User: A tryptophan beside a cysteine marks the site on this target, a TlpA family protein disulfide reductase. How does my 63-residue minibinder sit against it?

Target: MIKHKLITNLSVCLSLLFGSYAFAQKAPTFELPGDNKTINLKKLKGKVVYLDFWASWCAPCRKSFPWMNDMYSRYSDKNFSIIAVNLDASKSDAMKFLRGLPAKFDIAYDPDGIVASKYKLKVMPSSYLIDKNGALVFAHKGYREDDSNEIENKIRKLINSK

Starting binder: DEEPDDPDRGAYILIGDQPLYFRGRHLRRAFRRLERVEREGTPEEYEALQRELAEEAAELAAQ

The two are predicted to dock like this:
């Protein structure tokens, strides 16, 4: 019985040590099919990545695409990439959406929801900023708020770091 | 068009296999309930929340 109490006390100490750390966590890595290439997040280390999750049935997801095209046009030559991860079970549904709203940035296809599950996706639309070291540094969850200038400021700061 | 931050704009809550559409204050409330159940709830409470949110979304859609 003494050994059980000792083990319990050690477990509590370990919990306190880990619970005291606040740090940016690594973005889950992935490799997904794109339109004419493979999209691999690991190969984008050294770049800031804006990661977006969308589906064709998600009407609010349409509203972010013009802004993402604008961010791509401004920053794509400055160590910045955009990946929009599609969650449609059928690629044809995604293609219908894209015909009405062409993307200048990369589309990746996650029809089985594996990457969405790694990100513990709870709300759509959702988006994330990933820094040059692969750390998840910002999440924008749910419907978009009127803070597009704030998000762009974060992109610029991350591009200019290190 | 202007960047939307409109309380009447909506989003989908992803719970179980059903994307459920909410707008404005109903979206914020549904999201807070989901966050609480995922942090503190049981699988049974998660399933109960899924049923409650599905009924709420259907009621709102009927209006």
């Amino acid at each position: 019985m003494i050994k059980h109490k000792l083990i319990t006390n050690l477990s509590v100490c370990l919990s306190l040590l880990f619970g005291s750390y606040a740090f940016a966590q690594k973005a889950p890595t992935f490799e997904l099919p794109g339109d004419n290439k493979t999209i691999n997040l690991k190969k984008l280390k050294g770049k800031v990545v804006y990661l977006d999750f969308w589906a064709s049935w998600c009407a609010p997801c349409r509203k972010s695409f013009p802004w993402m095209n604008d961010m791509y046009s401004r920053y794509s030559d400055k160590n910045f990439s955009i990946i929009a991860v599609n969650l449609d079970a059928s690629k044809s549904d995604a293609m219908k959406f894209l015909r009405g709203l062409p993307a200048k940035f990369d589309i990746a296809y996650d029809p089985d929801g594996i990457v969405a599950s790694k990100y513990k996706l709870k709300v759509m639309p959702s988006s994330y900023l990933i820094d040059k070291n692969g750390a998840l540094v910002f999440a924008h969850k749910g419907y978009r708020e009127d803070d597009s200038n704030e998000i762009e400021n974060k992109i610029r700061k991350l591009i200019n770091s290190k | 068009d202007e960047e939307p931050d409109d309380p009447d704009r909506g989003a989908y809550i992803l719970i179980g296999d059903q994307p459920l559409y909410f707008r404005g204050r109903h979206l914020r409330r549904a999201f807070r309930r989901l966050e609480r159940v995922e942090r503190e709830g049981t699988p049974e409470e998660y399933e109960a929340l899924q049923r409650e949110l599905a009924e709420e979304a259907a009621e709102l859609a009927a209006q």

Reply: All structures and binding outcomes here are computed predictions, not measurements. The binder's first strand forms backbone hydrogen bonds from Tyr12 to target Met124 and from Leu14 to target Lys122. Its second strand meets target Trp57 and Pro60, and its first helix rests against target Lys122, Val123 and Lys141. This is our first baseline, the design each trial modifies and is judged against.

User: Binder Glu3 grazes target Glu145, while Leu14 lies along the target loop from Leu121 to Met124. Should I expect E3D with L14H to boost binding?

Reply: No, expect a large decline. The variant has no reliable predicted placement. Histidine may be too polar for that largely hydrophobic loop.

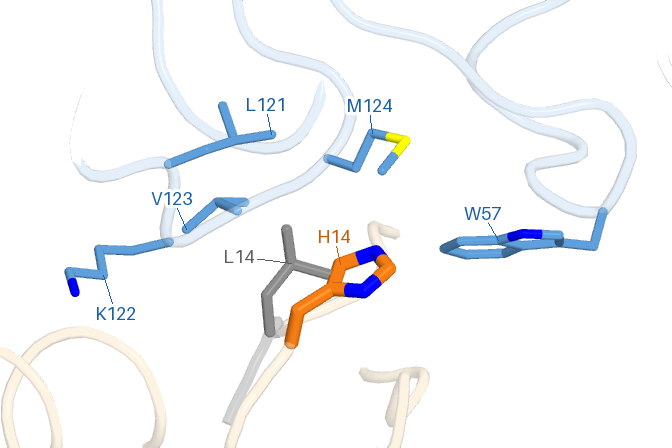
L14H overlaid on the baseline pose near target Trp57 and Leu121 to Met124, with the old side chain gray, the new one orange and target residues blue. In every panel, a dashed line is a polar contact in that particular model; some don't hold up in repeat predictions, and the text doesn't count them.

User: Binder Asp5 brushes target Asp146, Tyr12 rests on target Trp57 and Cys58, and Glu38 forms a salt bridge with target Lys122. Would the D5N, Y12I, E38W variant be preferred over the baseline?

Reply: No, the baseline is predicted to bind better. The variant's position is uncertain, but losing the aromatic ring or the charge pair could contribute.

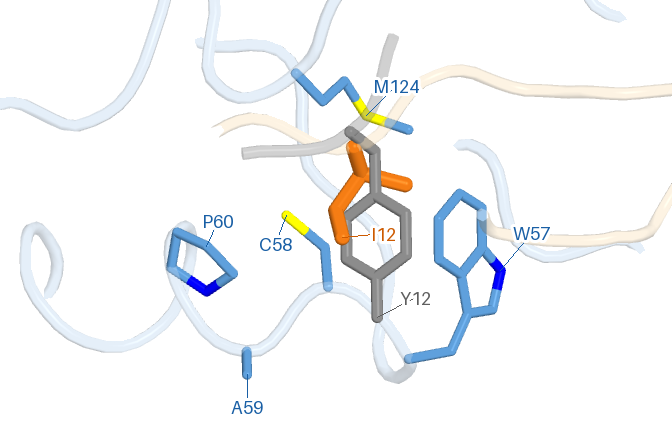
Y12I near target Trp57, Cys58, Pro60 and Met124.

User: Binder Ala11 lightly meets target Val123 and its surroundings, Leu14 lines the target loop, and Pro19 sits on target Trp57. Good or bad for binding: A11I, L14V and P19Q?

Reply: Very bad, in the prediction, with no dependable pose. Isoleucine might crowd the strand, and valine might lack leucine's reach.

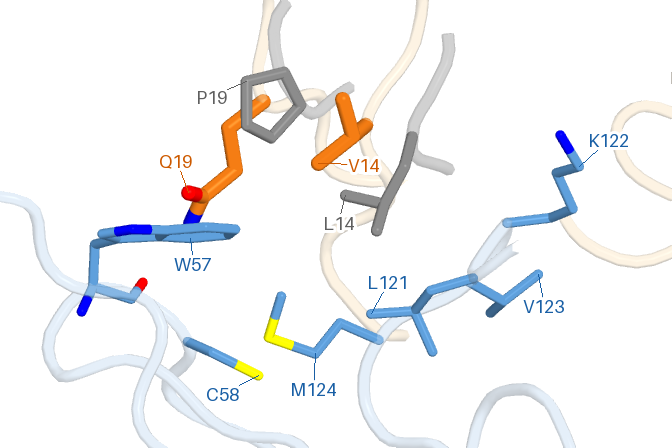
L14V and P19Q overlaid on the baseline pose near target Trp57 and Leu121 to Met124.

User: Binder loop residues Glu3 and Arg9 skim target Glu145 and Tyr143 respectively, while helical Phe31 contacts target Lys122, Val123 and Lys141. Does combining E3D, R9Y and F31L hurt binding?

Reply: No, it greatly helps predicted binding, and all three enter the baseline. Tyr9 hydrogen-bonds to the backbone of target Lys141 and lies across Gly142, Tyr143 and Arg144. In the binder, Leu31 keeps only target Val123, Asp3 has no lasting contact, and Glu38 loses its salt bridge. The tyrosine's ring and hydroxyl plausibly drive the gain, though no substitution is isolated.

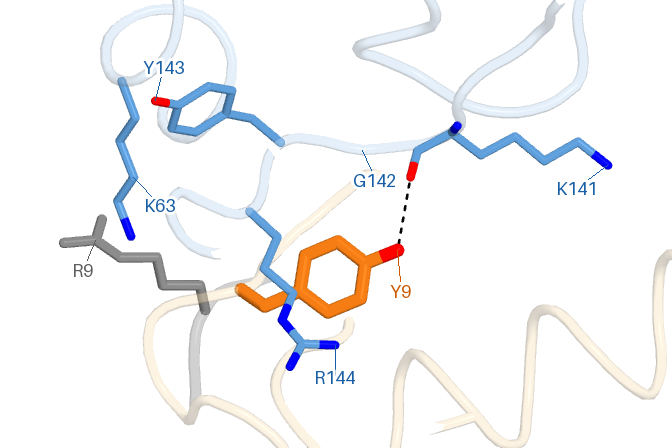
R9Y beside target Lys141, Gly142, Tyr143 and Arg144.

User: Binder Leu14 still lines the target loop, and Leu34 now just grazes target Lys122 and Val123. Would L14K with L34M be expected to raise or lower binding?

Reply: Lower it sharply, most likely. Met34 leans on target Lys122, while binder Lys14 keeps the backbone bond but loses leucine's packing. A positive charge probably suits neither the hydrophobic patch nor the neighboring lysine.

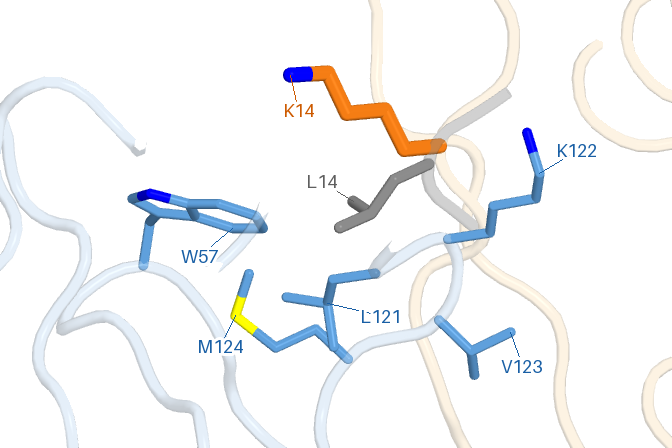
L14K near target Leu121, Lys122, Val123 and Met124.

User: Binder Tyr12 covers target Trp57, Cys58 and Pro60, with Leu14 against the adjacent loop. How does the Y12Q, L14F variant fare against the baseline?

Reply: It is predicted to fare far worse. Both backbone bonds survive, and Phe14 adds target Trp57, but Gln12 misses target Pro60. Glutamine may cover this nonpolar surface poorly, or phenylalanine may fit awkwardly.

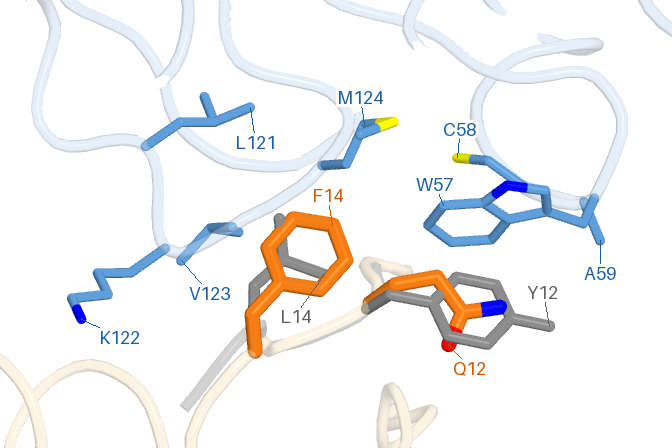
Y12Q and L14F near target Trp57, Cys58 and Leu121 to Met124.

User: Binder Ala11 skims target Val123, Leu14 packs against that same loop, and Pro19 meets target Trp57. Should I expect A11F, L14E and P19W to boost binding?

Reply: No, expect a steep decline. No trustworthy arrangement emerges, so crowding by the rings and a charge against hydrophobic residues are only possible explanations.

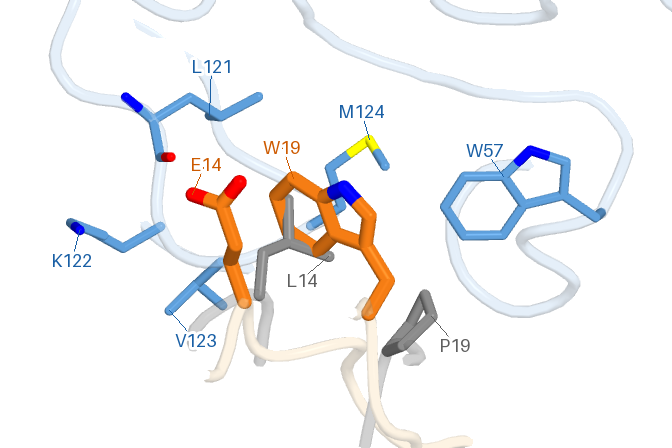
L14E and P19W near target Trp57 and Leu121 to Met124.

User: Binder Tyr9 spans target Lys141 to Arg144, Tyr12 covers target Trp57, and Leu14 lines target Leu121 to Met124. Would the Y9L, Y12L, L14V variant be preferred?

Reply: No, the baseline is modelled to bind far better. The variant cannot be placed with confidence. All three replacements are hydrophobic, suggesting that shape or hydrogen bonding matters too.

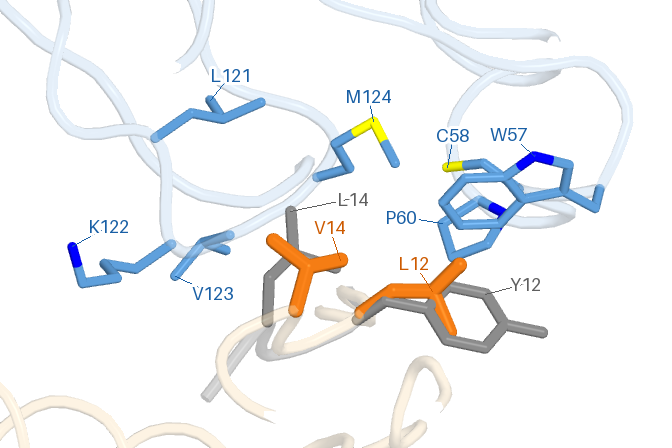
Y12L and L14V near target Trp57, Pro60, Val123 and Met124.

User: Binder Leu14 presses against the loop carrying target Lys122, which binder Leu34 and Glu38 only brush. Good or bad for binding: L14F, L34R and E38D?

Reply: Bad, according to the prediction. Phe14 again adds target Trp57, and Asp38 stays marginal. Arg34 lies against target Lys122, so repulsion between positive charges may contribute.

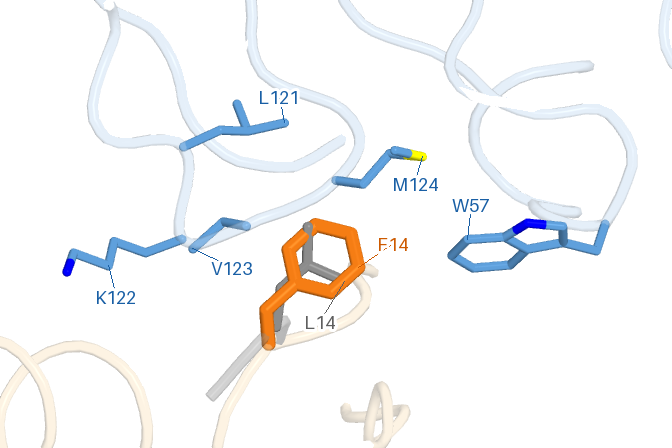
L14F beside target Trp57 and Leu121 to Met124.

User: Binder Gly10, on the first strand, scarcely reaches target Pro60 and Tyr143, while Pro19 rests on target Trp57. Does G10E with P19R hurt binding?

Reply: No, it is predicted to help, and both join the baseline. Glu10 packs against target Pro60 and Tyr143, forms a salt bridge with target Lys63, and pairs its backbone with that of Tyr143. Arg19 retains target Trp57. Binder Glu38 regains packing with target Lys122, while Leu14 loses target Leu121 and Val123. Glutamate's new contacts seem the likelier cause, although the substitutions come together.

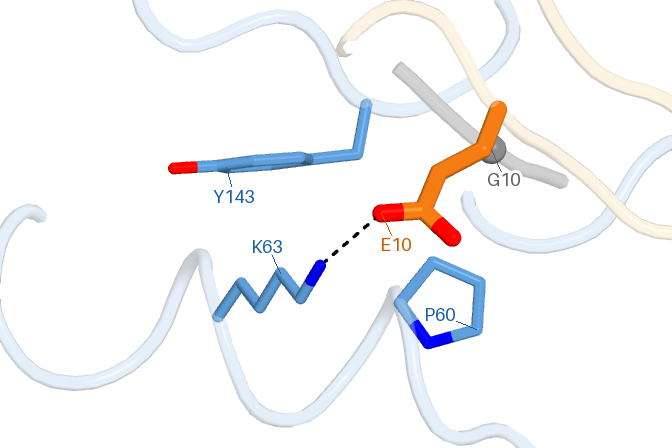
G10E among target Pro60, Lys63 and Tyr143.

User: Binder Asp6 now has a salt bridge with target Arg144, Ala11 grazes target Val123, and Leu14 contacts target Lys122 and Met124. Would D6G, A11V and L14M be expected to raise or lower binding?

Reply: Lower it greatly, most likely. The pose is unresolved. Glycine removes a charge partner and may loosen the binder's loop, while valine may crowd the strand.

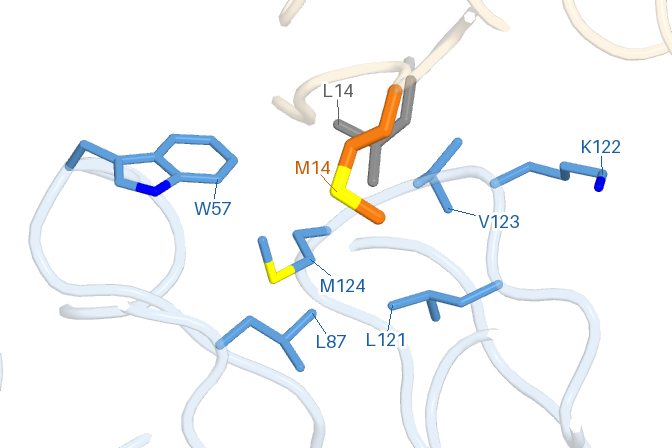
L14M near target Trp57, Leu87 and Leu121 to Met124.

User: Binder Tyr9 bonds to target Lys141, Glu10 to target Lys63 and Tyr143, and Arg19 touches target Trp57. How does reverting them with Y9R, E10G and R19P fare?

Reply: It fares far worse in the prediction. Arg9 and Gly10 make only glancing contact, and binder Asp6 loses its salt bridge. Pro19 still meets target Trp57 and Leu14 recovers some packing, so the loss probably stems from positions 9 and 10.

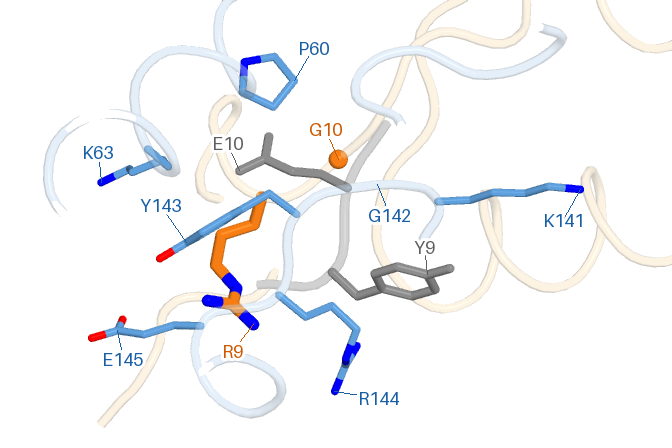
Y9R and E10G near target Pro60, Lys63 and Lys141 to Glu145.

User: Binder Glu35 and Ala48, on separate helices, have no persistent target contact. Should I expect E35D with A48E to boost binding?

Reply: No, expect essentially no change, so the baseline stays. Glu48 remains unengaged, while Asp35 gains a salt bridge with target Lys141. The contacts don't explain why that brings no benefit.

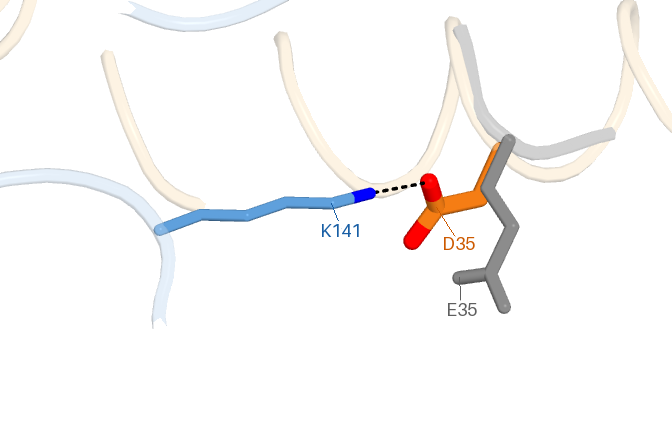
E35D beside target Lys141.

User: Binder Glu10 pairs with target Lys63, Arg19 meets target Trp57, and Glu38 leans on target Lys122. Would the E10Q, R19E, E38K variant be preferred?

Reply: No, the baseline is predicted to bind better. Gln10 preserves the packing and backbone bond but lacks the salt bridge. Glu19 stays on target Trp57, and Lys38 disengages. Removing acids near target lysines is a plausible cause.

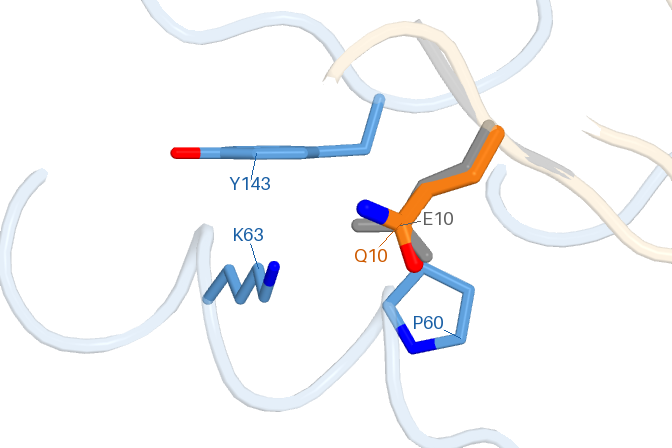
E10Q among target Pro60, Lys63 and Tyr143.

User: Binder Glu38 touches target Lys122, whereas its neighbor Arg39 has no stable contact. Good or bad for binding: E38D with R39E?

Reply: Neither, as modelled, and they are not carried forward. Asp38 still reaches target Lys122 and Glu39 remains free, suggesting this edge tolerates a shorter acid.

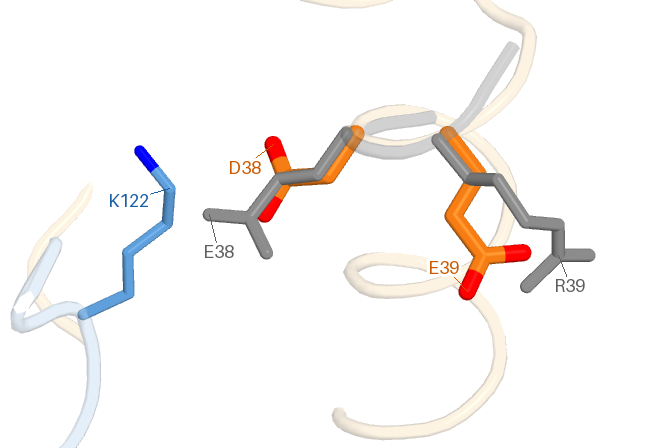
E38D and R39E with target Lys122.

User: Binder Tyr12 and Arg19 both contact target Trp57, and Leu14 rests on target Lys122 and Met124. Does combining Y12F, L14E and R19H hurt binding?

Reply: Yes, it hurts predicted binding. Phe12 and His19 preserve their predecessors' contacts, but Glu14 loses target Met124. A charge beside that hydrophobic residue is a likely cost, though contacts also shift elsewhere.

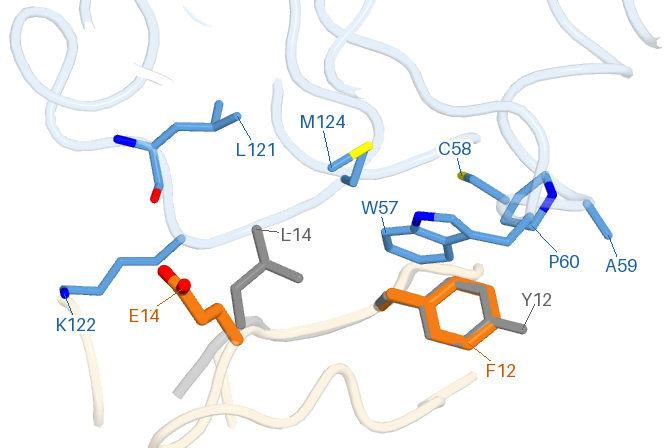
Y12F and L14E near target Trp57, Pro60, Lys122 and Met124.

User: Which design comes out best overall?

Reply: The one carrying E3D, R9Y, G10E, P19R and F31L. It has a confidently modelled interface and is predicted to bind far better than the start.

Its sequence: DEDPDDPDYEAYILIGDQRLYFRGRHLRRALRRLERVEREGTPEEYEALQRELAEEAAELAAQ

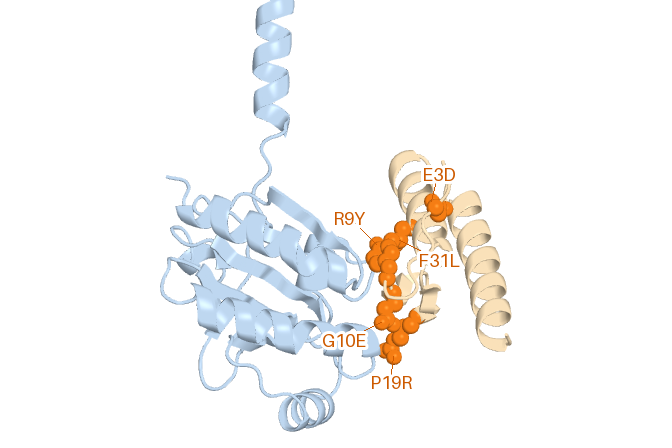
The final complex, with the target pale blue, the binder pale orange and side chains that differ from the start as orange spheres.

User: What does this target want from a binder?

Reply: The predictions favor a strand whose backbone bonds to target Tyr143, Met124 and Lys122 through binder positions 10, 12 and 14. They favor glutamate at 10, reaching target Lys63, an aromatic ring at 12, covering target Trp57, Cys58 and Pro60, and leucine at 14. In the preceding loop, they favor tyrosine at 9, bonding to the backbone of target Lys141, and perhaps an acid at 6, facing target Arg144. Binder Leu31 adds hydrophobic contact with target Val123, while varied side chains at 19 can reach target Trp57.

They argue against enlarging binder Ala11, placing positive charges near target Lys122, or replacing binder Leu14, where every alternative tried appears in a poorer design. Because each trial combines substitutions, these preferences for individual positions remain inferences.